# Design review: a nanobody against a Bacteroidota helix-turn-helix protein

Target sequence: MLRVKEVAKSKNISLEQLANILQINRVTLSRTINGNPTVETLTKIANALDVEINELFSSSKGNTKLHGYVEYKNEVYRINSKKDLENLLDVVNP

Starting nanobody sequence: QLQLVESGGGLVQAGGSMRLSCAASRNTEYMDTGWHRQAPGKQRELVAKILLGQTNYADSVKGRFTISRDNTKNTVYLQMNSLKVEDTAVYYCAARDFSYGEMYWGQGTQVTVSS

The two are predicted to dock like this:
Amino acid sequence: MLRVKEVAKSKNISLEQLANILQINRVTLSRTINGNPTVETLTKIANALDVEINELFSSSKGNTKLHGYVEYKNEVYRINSKKDLENLLDVVNP
Amino acid sequence: QLQLVESGGGLVQAGGSMRLSCAASRNTEYMDTGWHRQAPGKQRELVAKILLGQTNYADSVKGRFTISRDNTKNTVYLQMNSLKVEDTAVYYCAARDFSYGEMYWGQGTQVTVSS
Repeated sequence: MLRVKEVAKSKNISLEQLANILQINRVTLSRTINGNPTVETLTKIANALDVEINELFSSSKGNTKLHGYVEYKNEVYRINSKKDLENLLDVVNP
Repeated sequence: QLQLVESGGGLVQAGGSMRLSCAASRNTEYMDTGWHRQAPGKQRELVAKILLGQTNYADSVKGRFTISRDNTKNTVYLQMNSLKVEDTAVYYCAARDFSYGEMYWGQGTQVTVSS
């Protein structure tokens, strides 16, 4: 589960402003953050918001568990833990 | 496609102040824009950056340097106060395009702080 809107709000950045930073329209940003964005796209969002990529994930129903999917080189990775995210980062960024 | 031109560098005595300017050839409001520096024999390091009013400073300059932006002039400023000899470096203006991850660099301006 991605919490991009919450993180942007904490940085006083509207989703409209974030879309401008990423040079995409607001509709495209909404589809991206509600879908299965690539690791490249998540990295761009994290960098634009000045956070680590793991801060973009949240657990279901407000607990601390990670839950989500990430696409890298046309493969979808299920992320259900911090360990899953760390493993993927090792693949992307040796 | 983006040109950055620094000005305002020069010689200043320790304890003094200096203001650097970075004029951009187009609007950089949605780019992470700011300053890096490179002292002789050292790696280039981030000094300060600004995006939509959010600022970030290197620990070595916090409280002494202030970055600001004037979007009407496409210009970013670095006000440097309480300068130290160790602030001596070439200061580069830089802007980061988050869509393509590209860094645009100016040619640099020398800042020399004498004791």

The target is a helix-turn-helix protein from Bacteroidota, or possibly one domain of it, and the binder is a 115-residue nanobody. Numbering runs sequentially along each chain and follows no antibody scheme. All structures and binding outcomes here are computed rather than measured.

The site on the target spans helical residues Lys11, Gln17, Asn20, Ile21, Leu22, Lys44, Asn47 and Ala48, and loop residues Asn12, Ile13, Gln23 and Asp50. The starting binder gathers Tyr30 from CDR1, Leu51 and Leu52 from CDR2, and Phe98 from CDR3 around target Ile21. Every mutation is in the binder, and each variant is built on and compared with the baseline, the best design so far.

## 1. Gln54, Phe98 and Ser99

With tryptophan in place of Gln54, tyrosine in place of Phe98 and phenylalanine in place of Ser99, predicted affinity turns out lower. In the baseline, Gln54 grazes target Lys11 and Asn12, Phe98 rests on target Ile21, Asn47 and Ala48, and Ser99 hydrogen-bonds to target Leu22 and Lys44. The variant has no reliable placement. Three larger side chains may crowd the interface, but their effects cannot be separated.

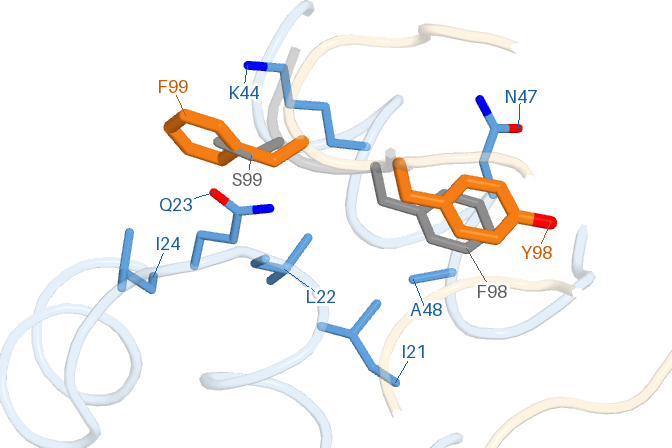
Tyrosine in place of Phe98 and phenylalanine in place of Ser99 near target Ile21, Leu22 and Asn47, with old side chains gray, new ones orange and target residues blue. Throughout, dashed lines are the polar contacts of just the one model drawn; only those that persist from model to model count as bonds in the text.

## 2. Leu52, Gln54 and Phe98

With tyrosine in place of Leu52, tryptophan in place of Gln54 and tyrosine in place of Phe98, the binder is predicted to grip the target worse. Leu52 normally lies against target Gln17 and Ile21, and the new pose is uncertain. The two mutations shared with variant 1 are suspects, though neither is tested alone.

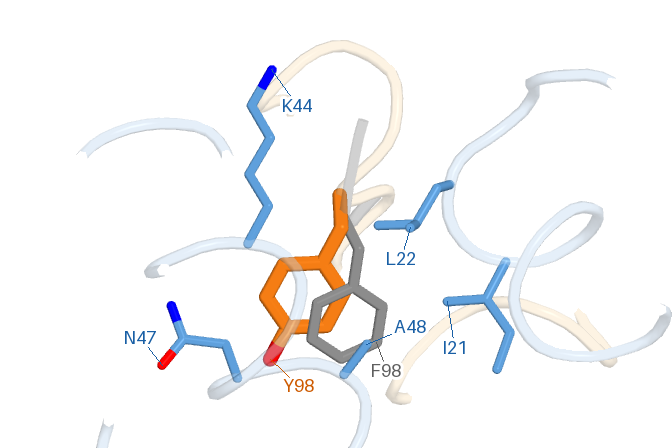
Tyrosine in place of Phe98, overlaid on the baseline pose near target Ile21, Asn47 and Ala48.

## 3. Gln54

The takeaway for asparagine in place of Gln54 is that predicted binding improves. The shorter amide turns a glancing contact into a hydrogen bond to the backbone of target Lys11, which probably explains the gain. Elsewhere, binder Asn56 gains a hydrogen bond to target Asp50, while binder Ser99 loses its bond to target Leu22. Asn54 enters the baseline.

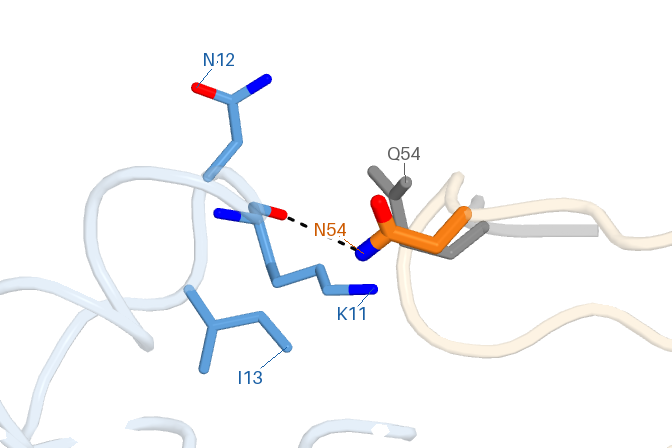
Asparagine in place of Gln54, beside target Lys11, Asn12 and Ile13.

## 4. Asn54

Computationally, the binder carrying glutamate in place of Asn54 compares very unfavorably with the baseline, and no dependable pose emerges. Glutamate is longer, negatively charged and lacks the amide's hydrogen-bond donor, so it likely cannot keep the bond to the backbone of target Lys11.

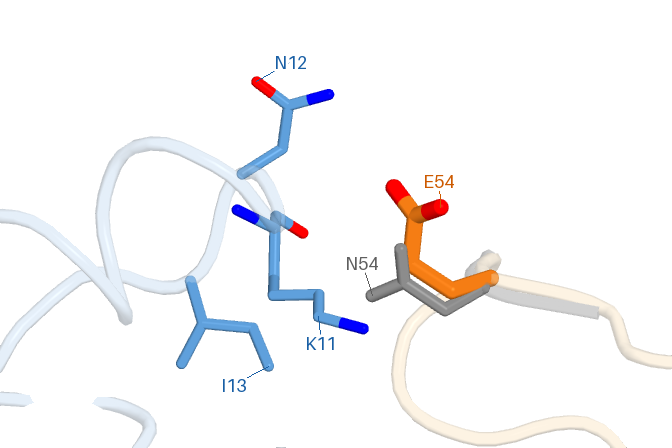
Glutamate in place of Asn54, overlaid on the baseline pose near target Lys11, Asn12 and Ile13.

## 5. Tyr100

Predicted affinity with arginine in place of Tyr100 turns out higher. Neither side chain touches the target consistently, but neighboring binder Ser99 regains its hydrogen bond to the backbone of target Leu22 and now sits against that residue. The benefit may be indirect, through the way CDR3 settles. Arg100 is carried forward.

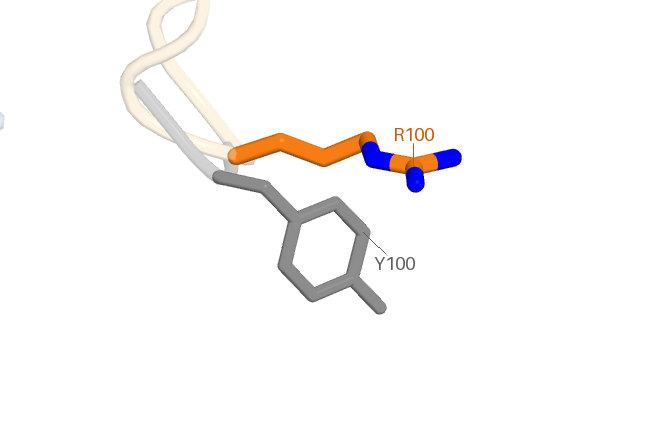
Arginine in place of Tyr100, with no target residue close enough to be drawn.

## 6. Arg96

With proline in place of Arg96, the modelled binder grips the target far worse. Arg96 leans on target Asn47 in the baseline, whereas the variant cannot be placed with confidence. Proline restricts the backbone and removes its amide hydrogen, which could distort the CDR3 segment that follows.

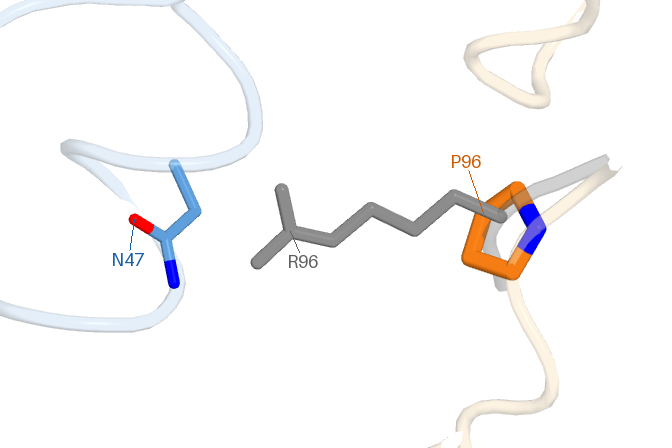
Proline in place of Arg96, overlaid on the baseline pose near target Asn47.

## 7. Tyr30, Leu51 and Asp97

For leucine in place of Tyr30, aspartate in place of Leu51 and glutamate in place of Asp97, predicted binding deteriorates sharply. In the baseline, Tyr30 covers target Gln17, Asn20 and Ile21 and hydrogen-bonds to Asn20. Binder Leu51 also touches target Ile21, and binder Asp97 hydrogen-bonds to target Gln23. The variant has no trustworthy pose, perhaps because contacts in all three loops are disturbed together.

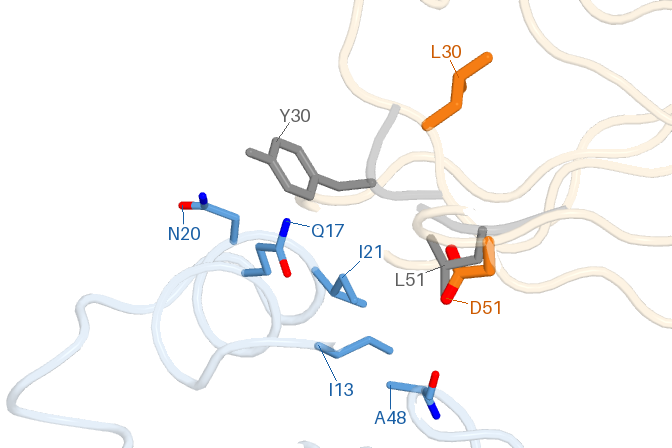
Leucine in place of Tyr30 and aspartate in place of Leu51, overlaid on the baseline pose near target Gln17, Asn20 and Ile21.

## 8. Leu51, Leu52 and Asp97

The binder carrying aspartate in place of Leu51, proline in place of Leu52 and isoleucine in place of Asp97 is computed to bind much less favorably than the baseline. Its placement is unresolved. It gives up both leucines beside target Ile21, and isoleucine's side chain cannot hydrogen-bond to target Gln23. Any of these changes could contribute.

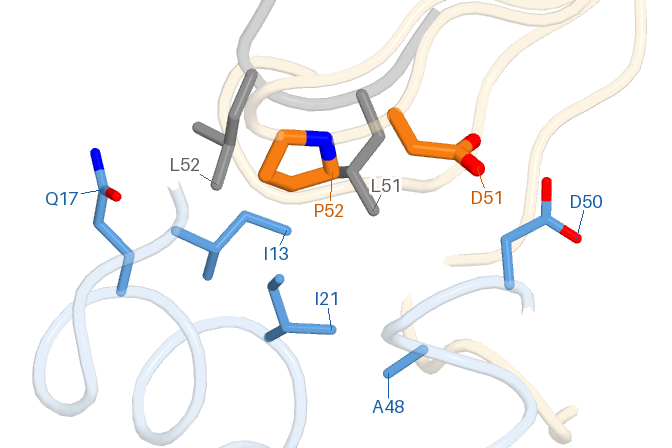
Proline in place of Leu52 and aspartate in place of Leu51, overlaid on the baseline pose near target Ile13, Gln17 and Ile21.

## 9. Arg96, Phe98 and Ser99

With threonine in place of Arg96, valine in place of Phe98 and threonine in place of Ser99, predicted affinity turns out lower. Thr96 loses the contact with target Asn47, and Val98 keeps target Asn47 and Ala48 but no longer reaches Ile21. Binder Thr99 hydrogen-bonds to the target backbone at Ile21 and Leu22 but loses the bond to Lys44, and binder Leu52 picks up target Ile13. The missing aromatic ring is a plausible cause, though it is not isolated.

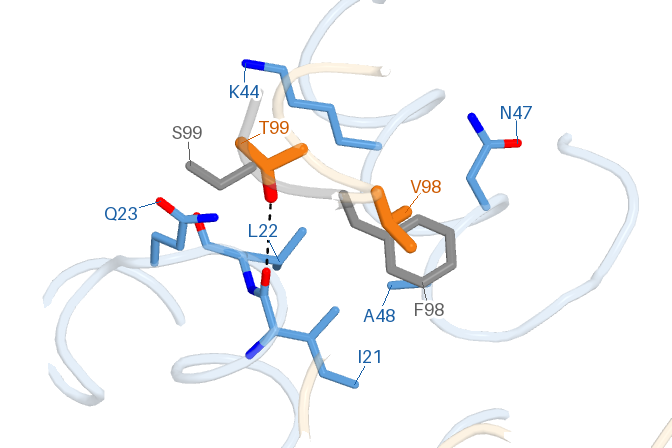
Threonine in place of Ser99 and valine in place of Phe98, near target Ile21, Leu22, Lys44 and Asn47.

## 10. Asp32 and Asn54

With leucine in place of Asp32 and isoleucine in place of Asn54, the binder is expected to grip far worse, and its pose is uncertain. Asp32, in CDR1, has no consistent target contact. As in variant 4, the amide that bonds to target Lys11 is gone, which may be the cause, although Leu32 could also matter.

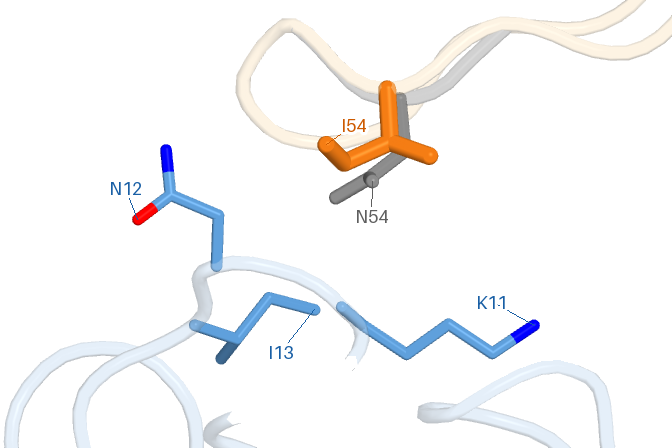
Isoleucine in place of Asn54, overlaid on the baseline pose near target Lys11, Asn12 and Ile13.

## 11. Tyr30, Leu51 and Asp97

The takeaway for histidine in place of Tyr30, methionine in place of Leu51 and histidine in place of Asp97 is a steep fall in predicted binding. No reliable complex emerges. Histidine can form hydrogen bonds, but it may not reproduce those to target Asn20 and Gln23, and methionine may fit target Ile21 differently.

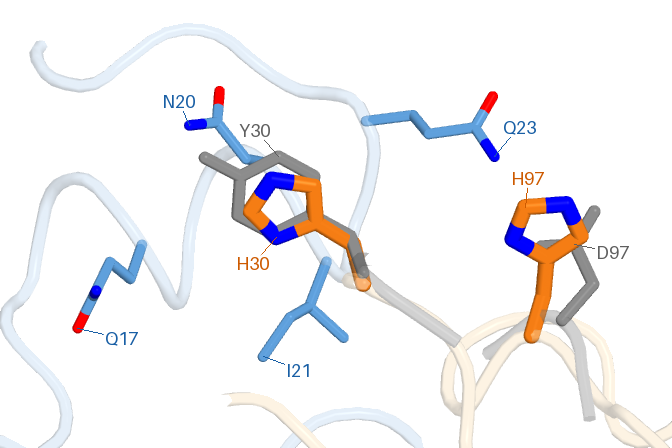
Histidines in place of Tyr30 and Asp97, overlaid on the baseline pose near target Asn20, Ile21 and Gln23.

## 12. Tyr30

Computationally, the binder carrying valine in place of Tyr30 falls far behind the baseline. This mutation alone leaves the pose unresolved. Valine cannot supply the side-chain hydrogen bond to target Asn20 and is probably too short to cover the helix from Gln17 to Ile21.

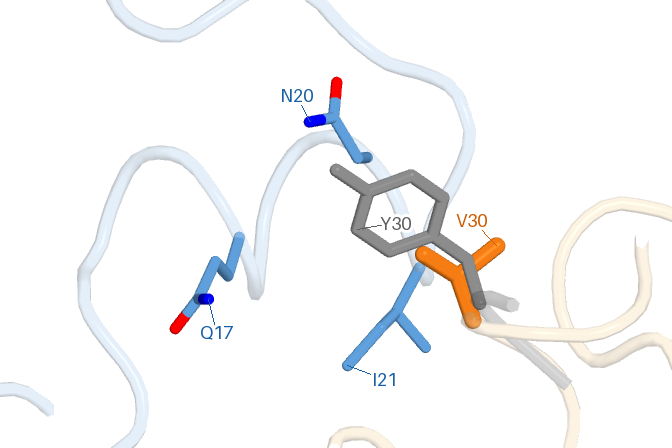
Valine in place of Tyr30, overlaid on the baseline pose near target Gln17, Asn20 and Ile21.

## 13. Tyr30

Predicted affinity with isoleucine in place of Tyr30 turns out much lower, again without a dependable pose. One more carbon than valine brings no rescue, suggesting that the patch around target Asn20 needs tyrosine's ring, its hydroxyl or both.

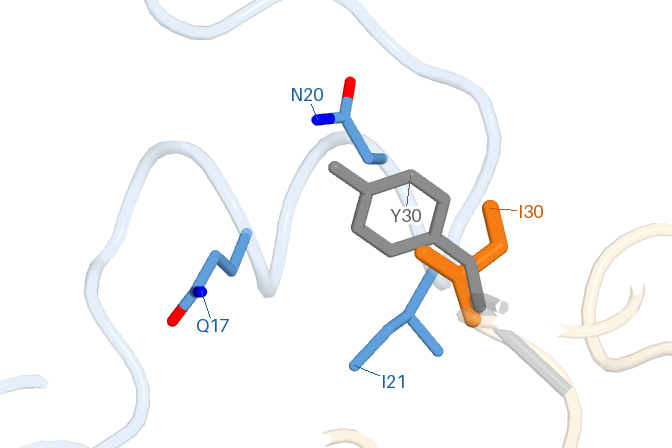
Isoleucine in place of Tyr30, overlaid on the baseline pose near target Gln17, Asn20 and Ile21.

## 14. Gly53 and Ser99

With serine in place of Gly53 and alanine in place of Ser99, the binder is predicted to grip the target better. Ser53, in CDR2, makes no regular target contact, just as glycine makes none. Ala99 gives up the hydrogen bond to target Leu22, but still touches Leu22 and Gln23 and bonds through its own backbone to target Lys44. Binder Leu52 loses contact with target Ile21. These contacts do not explain the gain, and both mutations join the baseline.

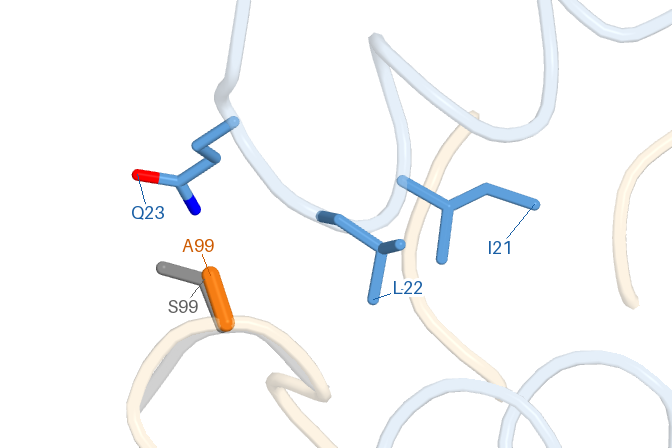
Alanine in place of Ser99, beside target Ile21, Leu22 and Gln23.

## 15. Tyr30

For isoleucine in place of Tyr30 on the updated baseline, predicted binding deteriorates severely. The binder again lacks a clear placement, so Ser53 and Ala99 apparently do not relieve its dependence on tyrosine at target Gln17, Asn20 and Ile21.

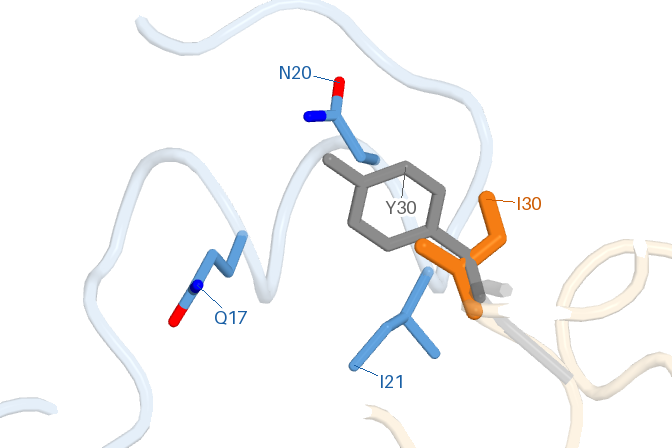
Isoleucine in place of Tyr30, overlaid on the baseline pose near target Gln17, Asn20 and Ile21.

## 16. Gly101

Computationally, the binder carrying serine in place of Gly101 compares favorably with the baseline. Glycine has no consistent target contact, and serine only brushes target Lys44. So light a touch explains little, but replacing a flexible glycine may steady CDR3. Ser101 is kept.

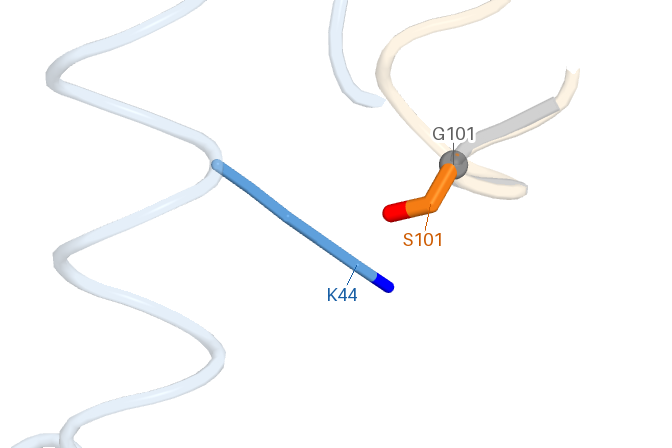
Serine in place of Gly101, near target Lys44.

## 17. Asp32, Asn56 and Arg96

With serine in place of Asp32, aspartate in place of Asn56 and glutamate in place of Arg96, predicted affinity turns out higher. Position 32 still has no regular target contact, and Glu96 loses arginine's contact with target Asn47. Where Asn56 grazes target Asp50, Asp56 brings a like charge close, which would normally repel. The contacts do not account for the gain, and no single mutation can be credited. All three are kept.

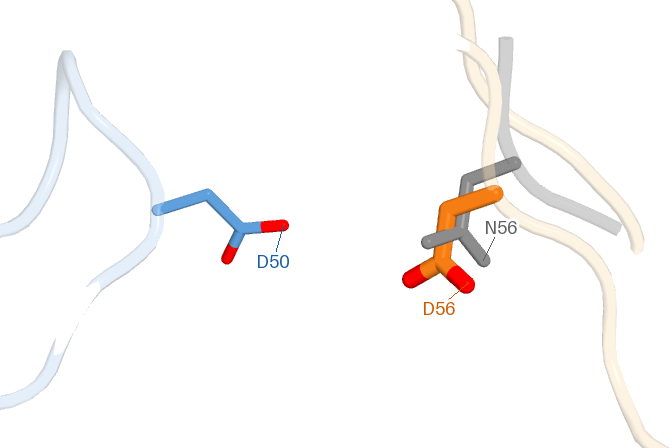
Aspartate in place of Asn56, near target Asp50.

## The resulting design

Variant 17 is the best design overall: QLQLVESGGGLVQAGGSMRLSCAASRNTEYMSTGWHRQAPGKQRELVAKILLSNTDYADSVKGRFTISRDNTKNTVYLQMNSLKVEDTAVYYCAAEDFARSEMYWGQGTQVTVSS

It carries Ser32, Ser53, Asn54, Asp56, Glu96, Ala99, Arg100 and Ser101, and its predicted binding is far better than that of the starting nanobody. The interface is modelled with confidence and includes a salt bridge from binder Lys49 to target Asp50 and a hydrogen bond from binder Arg100 to target Gln23.

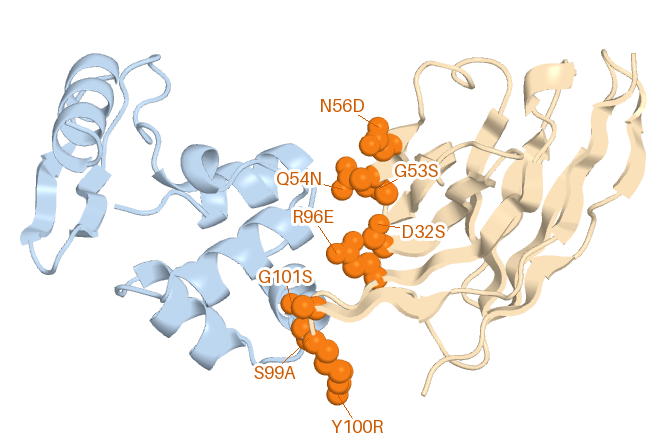
The whole final complex, with the target pale blue, the binder pale orange and side chains that differ from the start as orange spheres.

## What this target wants

The predictions favor hydrophobic cover over target Ile21, supplied by binder Tyr30, Leu51 and Phe98, with Leu52 alongside on target Gln17. The case for Tyr30 is strongest: it also hydrogen-bonds to target Asn20, and valine or isoleucine there is enough for a large predicted loss. The leucines and Phe98 look worth keeping, though they are changed only in combinations.

Around this patch, the predictions favor well-placed polar groups: asparagine at binder position 54 for the backbone of target Lys11, Asp97 and Arg100 for target Gln23, and Lys49 for target Asp50. A small residue suits binder position 99, where the backbone supplies the bond to target Lys44, and serine is preferred to glycine at 101.

They argue against glutamate at binder position 54, several bulky aromatic additions at once, and combinations that put charge or proline in place of the CDR2 leucines. Proline at 96 is also best avoided. Since the best design has glutamate there, that penalty probably reflects backbone shape more than the loss of arginine.